# Reshaping a minibinder for hemerythrin

The starting design is a helical minibinder of 90 residues that lays its first and third helices against hemerythrin from Pseudomonadota.

Target sequence: MSLIEWDEKFSVGVAAVDHEHRELIGLVNETYDRLQRPDAGVTVPDFLGEIYARISAHFALEENLMRAKNYAQFAEHKADHERLLDEIRDIMDDYEDGDSEAFDEQQFALRLGEWFTGHFRTHDARLHRNLD

Starting binder: PSEAEALRAFTRVLYGALETVIAVMRRIMAAMREGLPAEDALRQIDELQRALTREIDEAYMPEDFKGMLKEWLRKLGDFYRYRVRRAAAQ

In silico complex, binder last:
């Protein structure tokens, strides 16, 4: 069962960006599945680190696309990106620090999924419509 | 290069570096679970960052694009060094 299903509102009409949205959704869904099914393979911290890395690359691409438009808009959007990466790190820290009995892994995966889809619908859609 | 060519080069180098980082970090973290000391893991991250920085510098793209890639790579390296140090403190 997928935590997040692809929705056409996640599309911004740029193939490379839409591909990355699908990859990130896939990683969130894999993390959710891994949390539901403990195994001896790739660990949850490995998935979380990969999610951070892929989101950072996604932001670097968006920041490049913004570069020539408007300094004030660029600086504000870049600050939002940095804030979101810090929040992801905090979520990862909370997971690793959580008491196994008190830590709600399912709620964590849902928070992460809601957070990513919020970013995709709000920031990316506005940015990419204006850049084309 | 044209604007479109520069963006394609940026994208190719960015995601190539990303996949390399992900693959290497999976190996480093697995090695730490098997006893690799944190100082050795940190040295490997530093070596990876230096190697990828050289690849960025050699790429055919505008210097400001290279600067953006190097800033991204540095921050990602800082993130993984943070993770390594945190794991060692546990």
């Amino acid at each position: 069962m997928s935590l997040i299903e692809w929705d056409e509102k996640f599309s911004v009409g740029v193939a490379a960006v839409d591909h990355e949205h699908r990859e990130l959704i896939g990683l969130v869904n894999e993390t959710y599945d891994r949390l539901q099914r403990p195994d001896a393979g790739v660990t949850v911290p490995d998935f979380l680190g990969e999610i951070y890395a892929r989101i950072s690359a996604h932001f670097a691409l968006e920041e490049n696309l913004m570069r020539a438009k408007n300094y004030a808009q660029f600086a504000e959007h870049k600050a939002d990106h940095e804030r979101l990466l810090d929040e992801i790190r905090d979520i990862m820290d909370d997971y690793e620090d959580g008491d196994s009995e008190a830590f709600d892994e399912q709620q964590f995966a849902l928070r992460l999924g809601e957070w990513f889809t919020g970013h995709f619908r709000t920031h990316d859609a506005r940015l990419h419509r204006n850049l084309d | 290069p044209s604007e479109a060519e520069a963006l394609r080069a940026f994208t190719r180098v960015l995601y190539g570096a990303l996949e390399t980082v992900i693959a290497v970090m999976r190996r480093i973290m697995a090695a730490m679970r098997e006893g690799l000391p944190a100082e050795d893991a940190l040295r490997q991250i530093d070596e990876l960052q230096r190697a990828l920085t050289r690849e960025i510098d050699e790429a055919y793209m505008p210097e400001d694009f290279k600067g953006m890639l190097k800033e991204w790579l540095r921050k990602l390296g800082d993130f993984y060094r943070y993770r390594v140090r945190r794991a060692a403190a546990q």

Binder F10, L14, L18 and W72 cover a largely nonpolar target stretch that includes A53, A57, A60 and L61. Around it, binder arginines pair with target D46, E50, D93, E96 and D97.

Every structure here, and every gain, loss or tie in binding, is a computational estimate rather than a measurement. Each variant is made from the running best and compared with it. Substitutions are always in the binder.

## L76F+F79H

True or false: with L76F+F79H, the binder is predicted to bind less well than the starting design.

Prediction: True. F76 keeps the leucine's contacts with target Y52 and A53 and also reaches S56, but binder W72 loses its hydrogen bond to S56. The more polar H79 no longer touches target G49. Crowding or poorer nonpolar cover could be responsible, and the starting design stays.

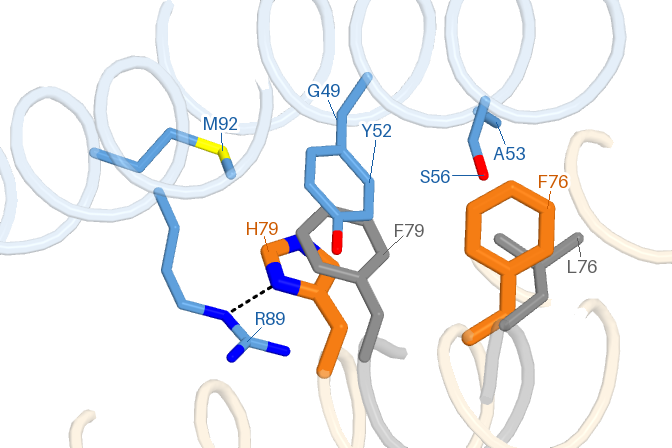
L76F and F79H near target G49, Y52, A53, S56 and M92, with old side chains gray, new ones orange and target residues blue. Throughout, dashed lines are the polar contacts of just the one model drawn; the text follows the consensus of the predictions, so the two can differ.

## M68D+Y82R

Is M68D+Y82R expected to enhance or reduce affinity?

Prediction: Expected to enhance it. M68 lay against target E63, N64 and R67, whereas D68 hydrogen-bonds to N64 and forms a salt bridge with R67. R82 turns the tyrosine's hydrogen bond to target D93 into a salt bridge, despite sitting near the positive R89. Both substitutions on helix 3 plausibly improve the charge match, and both enter the running best.

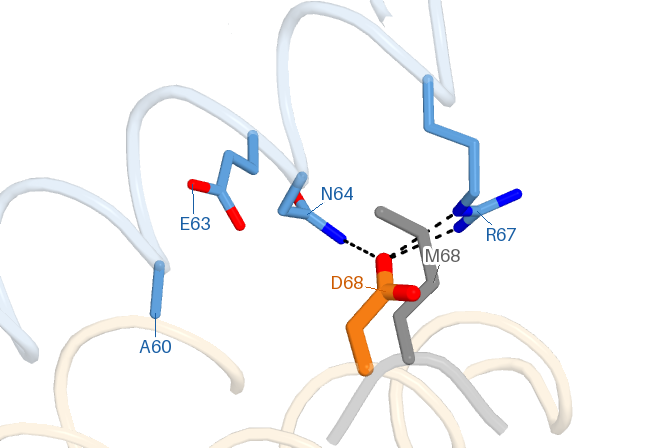
M68D beside target A60, E63, N64 and R67.

## D64Q+R83Y

Predict the consequence of D64Q+R83Y for target engagement.

Prediction: Probably no change. Q64 still touches target R67 but without a salt bridge. Y83 rests against target P45 and M92, giving up the arginine's pairing with D46. New nonpolar contact, including binder M29 against P45, may offset the lost charges. Neither substitution is kept.

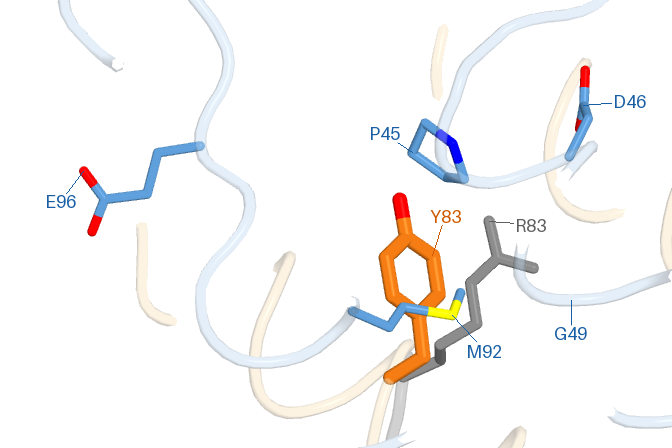
R83Y among target P45, D46, G49, M92 and E96.

## T11I+F65S

Does the T11I+F65S variant show enhanced predicted affinity over the running best?

Prediction: Yes, enhanced. On helix 1, T11 only grazed target L61, while I11 nestles against A16, V17 and L61, a patch suited to a greasy side chain. On helix 3, S65 trades the phenylalanine's contact with target N64 and A68 for a hydrogen bond to N64. Either could supply the gain, and both are carried forward.

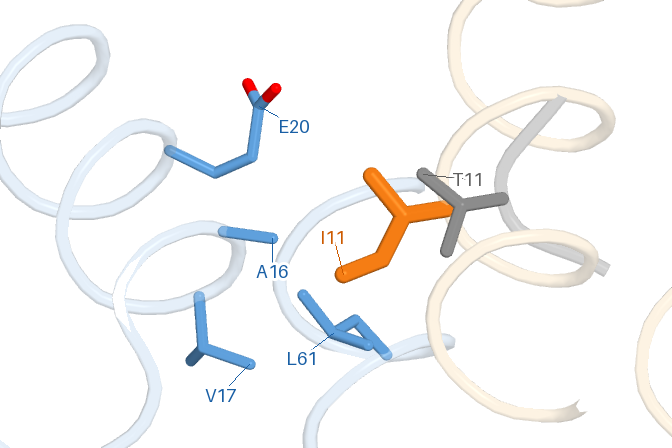
T11I beside target A16, V17, E20 and L61.

## F10I+L14I

Assume F10I+L14I were introduced. Is binding predicted to drop?

Prediction: No, it is predicted to stay level. I14 meets target A57, A60 and L61 just as the leucine did. The smaller I10 leaves target A60 and only brushes L61 and N64, so the ring at position 10 seems dispensable here. The running best is unchanged.

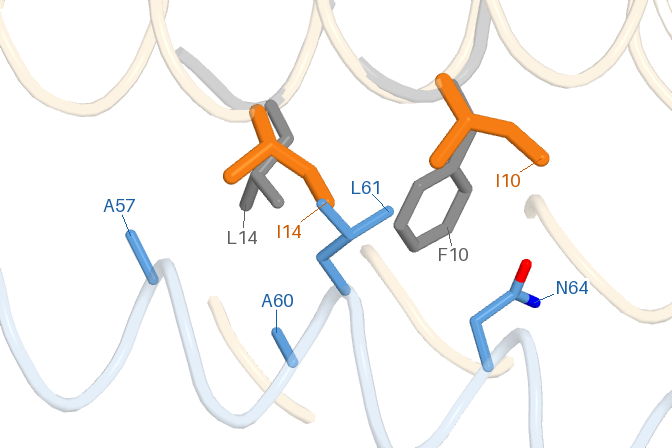
F10I and L14I facing target A57, A60, L61 and N64.

## Y15H+R83M

Should Y15H+R83M be avoided?

Prediction: Yes, modelled binding drops. Y15 lay against target E20 and A57, but H15 finds no lasting partner, and binder L14 slips off target A60 and L61. M83 retains contact with target P45 and M92 yet cannot form the arginine's salt bridges to D46 and E96. Either site may carry the cost, and the pair is dropped.

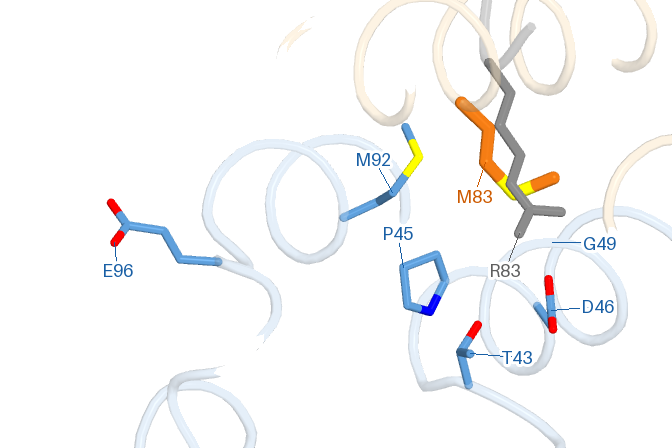
R83M near target P45, D46, M92 and E96.

## I11M+Y15F

True or false: with I11M+Y15F, the binder is no longer predicted to bind as well as the running best.

Prediction: False; it is expected to bind just as well. M11 covers the same target A16, V17 and L61 as the isoleucine. F15 keeps target E20 and A57 and adds L61, which suggests that the tyrosine's hydroxyl contributes little. I11 and Y15 stay.

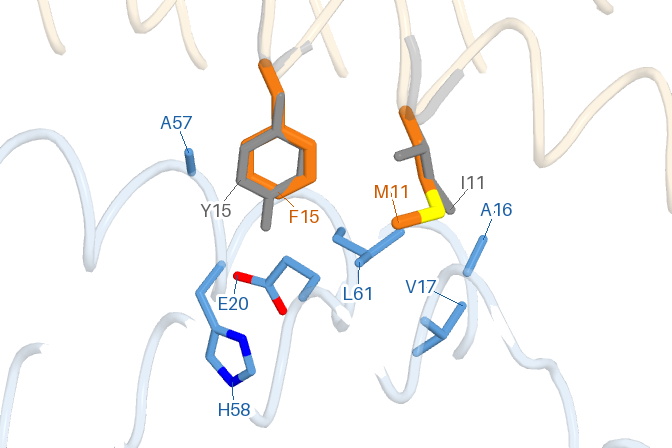
I11M and Y15F beside target A16, V17, E20, A57 and L61.

## R33Y+W72L

Is R33Y+W72L expected to enhance or reduce affinity?

Prediction: Expected to reduce it. R33 formed a salt bridge with target D46 and a hydrogen bond to the G41 backbone, and Y33 replaces neither. L72 still touches target S56, A57 and A60 but lacks the ring NH that lets tryptophan hydrogen-bond to S56. Both polar losses are plausible causes, and neither substitution is kept.

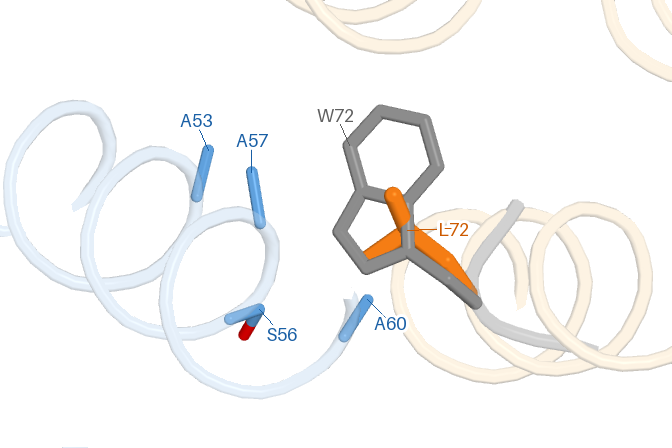
W72L over target A53, S56, A57 and A60.

## L18Y+R26F

Predict the consequence of L18Y+R26F for target engagement.

Prediction: Probably weaker engagement. Y18 keeps target R54 and A57 but loses A53, and the neighbouring binder E19 loses its salt bridge to R54. F26 gives up the arginine's pairing with target E50 and only skims G41 and V42. The rings may fit poorly along helix 1, and the variant is set aside.

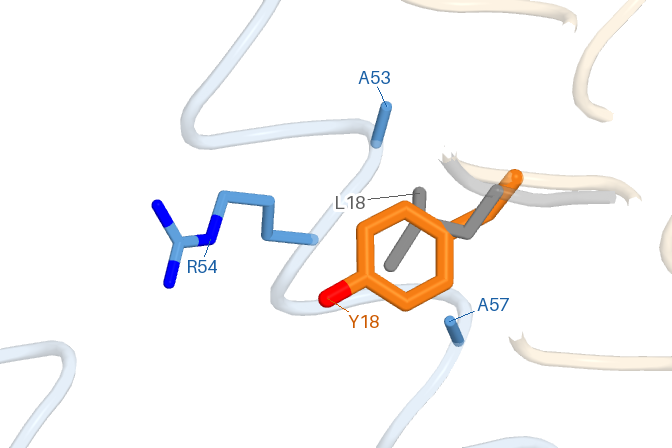
L18Y beside target A53, R54 and A57.

## E71D+R83H

Does the E71D+R83H variant show enhanced predicted affinity over the running best?

Prediction: No, diminished. The shorter D71 loses the glutamate's salt bridge to target K78. H83 touches target M92 and E96 but leaves P45 and, being mostly uncharged, forms no salt bridge with D46 or E96. This variant alone cannot separate the two effects, and it is not carried forward.

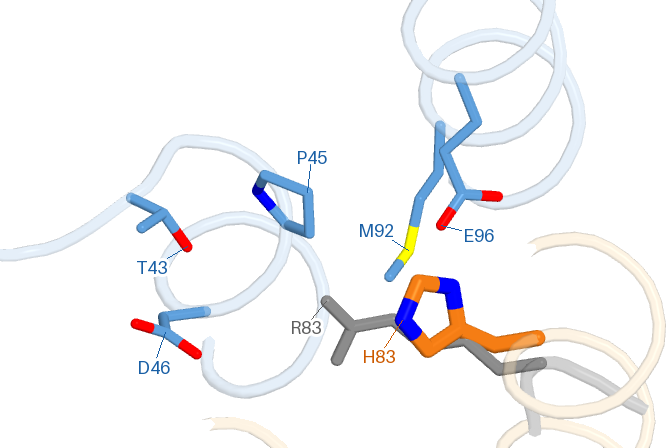
R83H among target P45, D46, M92 and E96.

## A4E+D68E

Assume A4E+D68E were introduced. Is binding predicted to drop?

Prediction: No, it is predicted to hold steady. Binder position 4 makes no lasting target contact with either side chain. E68 preserves the aspartate's hydrogen bond to target N64 and salt bridge to R67, so either acid appears to serve. The running best stands.

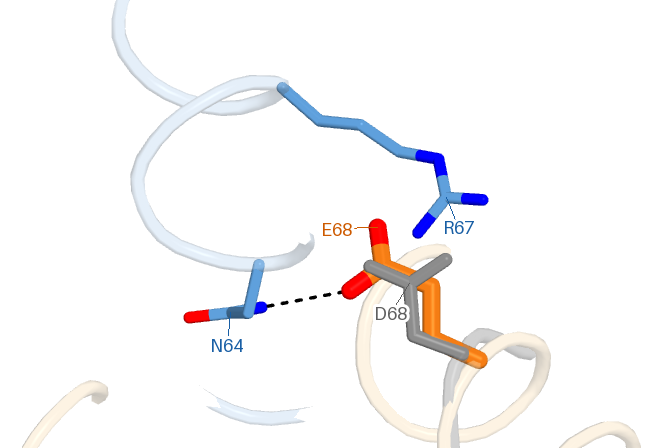
D68E next to target N64 and R67.

## R26E+E71D

Should R26E+E71D be avoided?

Prediction: Not necessarily; it is computed to be neutral. E26 replaces a salt bridge to target E50 with a like-charge approach, and D71 again loses target K78. The contacts do not readily explain the tie, though R26 had its own unfavorable neighbour in target R34. Neither is kept, but the tolerance of D71 points toward R83H as the liability in E71D+R83H.

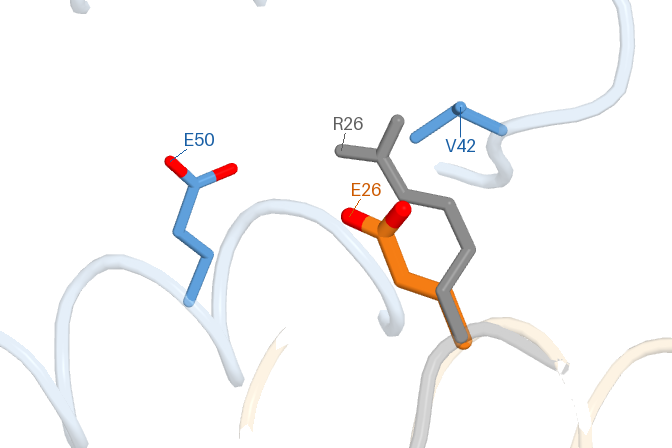
R26E near target V42 and E50.

## E55A+R82Y

True or false: with E55A+R82Y, the binder is predicted to bind less well than the running best.

Prediction: True. Binder position 55, on helix 2, has no steady target contact before or after. Restoring Y82 keeps contact with target R89 but exchanges the salt bridge to D93 for a hydrogen bond. That is the likelier cause, although an indirect effect of E55A is possible. E55 and R82 stay.

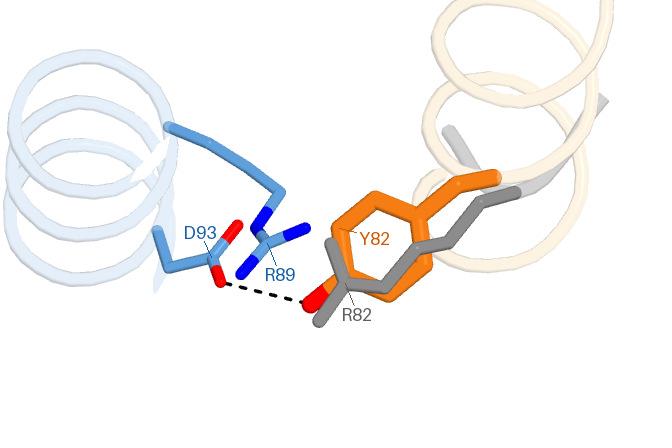
R82Y beside target R89 and D93.

## L18Q+R86K

Is L18Q+R86K expected to enhance or reduce affinity?

Prediction: Expected to do neither. Q18 loses target A53 but stays against R54 and A57. K86 keeps the salt bridge to target D97 and touches D93, though it no longer pairs with it. Similar size at 18 and a retained positive charge at 86 may be enough. The running best is unchanged.

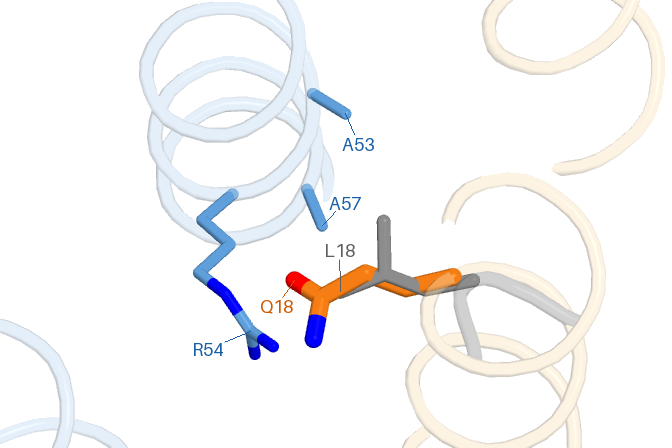
L18Q facing target A53, R54 and A57.

## L18Y+E71Y

Predict the consequence of L18Y+E71Y for target engagement.

Prediction: Probably weaker engagement. Y71 swaps the salt bridge with target K78 for contact with it and a hydrogen bond to target E82. Y18 now loses target A57, while binder E19 and I22 both let go of R54. Both L18Y variants break the E19 salt bridge, which L18Q spares, so bulk at 18 is a reasonable suspect. The pair is dropped.

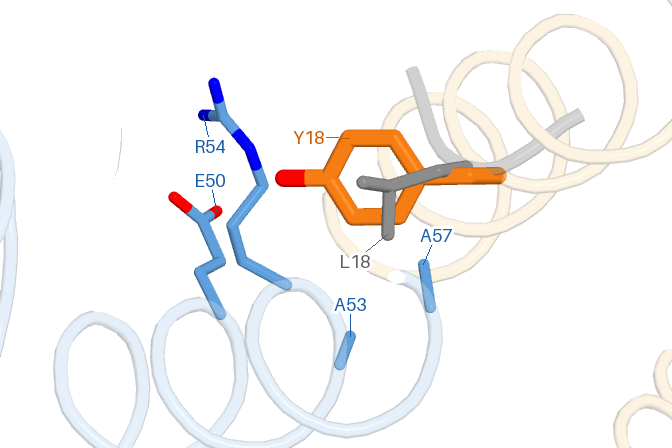
L18Y near target E50, A53, R54 and A57.

## R26Q+R83M

Does the R26Q+R83M variant show enhanced predicted affinity over the running best?

Prediction: No, diminished. Q26 loses the salt bridge to target E50 and scarcely reaches it. M83 again touches target P45 and M92 without pairing with D46 or E96. Since even charge reversal at 26 was tolerated, R83M is the stronger suspect, though the tie with D64Q+R83Y suggests charge is not the whole story. Both arginines stay.

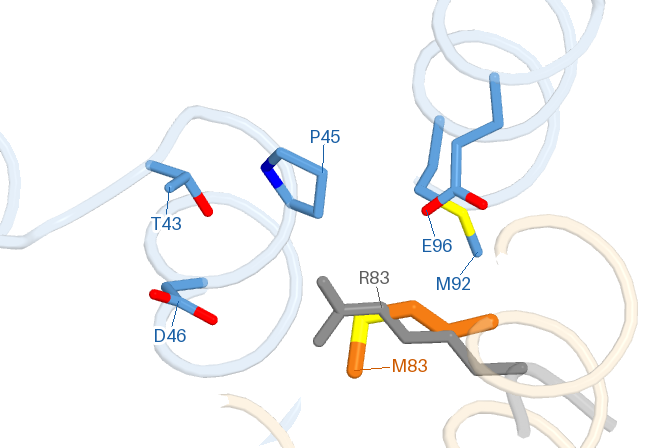
R83M beside target P45, D46, M92 and E96.

## Y15K+I22L

Assume Y15K+I22L were introduced. Is binding predicted to drop?

Prediction: No, it is predicted to stay level. K15 gains a salt bridge with target E20 but leaves A57, and binder L14 loses target A60 and L61, so the changes may cancel. L22 meets target E50 and R54 as the isoleucine did. Neither substitution is kept.

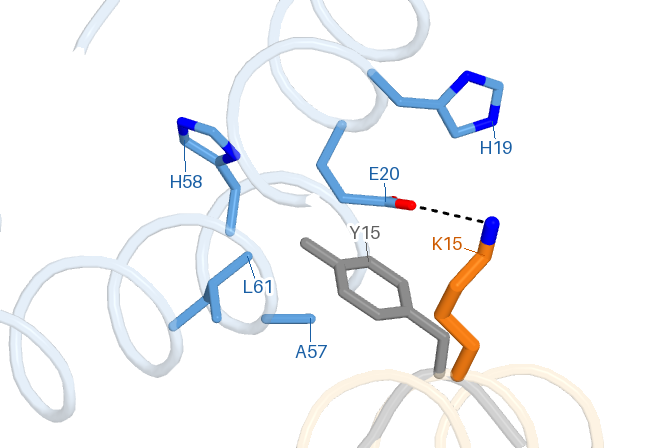
Y15K near target E20, A57 and L61.

## The overall best and what the target wants

The best design carries T11I+F65S+M68D+Y82R. It is predicted to bind better than the start, with a confidently modelled interface.

Final binder: PSEAEALRAFIRVLYGALETVIAVMRRIMAAMREGLPAEDALRQIDELQRALTREIDEAYMPEDSKGDLKEWLRKLGDFYRRRVRRAAAQ

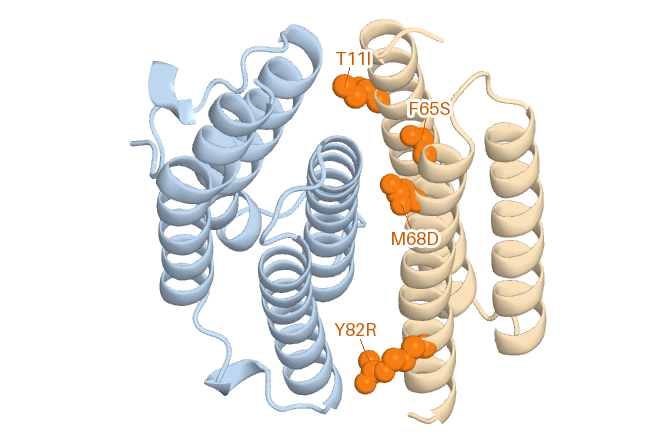
The final complex, with the target pale blue, the binder pale orange and the side chains that differ from the start as orange spheres.

The predictions favor a nonpolar centre bordered by matched charges. Substitutions were tested in pairs, so preferences at single positions are inferences.

In the centre, binder position 11 suits isoleucine or methionine against target A16, V17 and L61, and position 14 takes leucine or isoleucine over A57, A60 and L61. Position 18 suits a medium side chain, leucine or glutamine. Position 15 accepts tyrosine, phenylalanine or lysine, all of which reach target E20. Binder W72, L76 and F79 are best retained over target S56, Y52 and M92.

At the borders, the models favor an acid at binder 68 for target R67, and serine at 65 may help by hydrogen-bonding to target N64. The acidic target residues D46, D93, E96 and D97 are well matched by arginines at binder 33, 82 and 83 and by arginine or lysine at 86. The salt bridges from binder 26 and 71 appear more negotiable.

The clearest things to avoid, on these predictions, are tyrosine at binder 18, methionine or histidine at 83, and a return to tyrosine at 82. The pairs L76F+F79H and R33Y+W72L are also disfavored, and histidine at 15 is doubtful.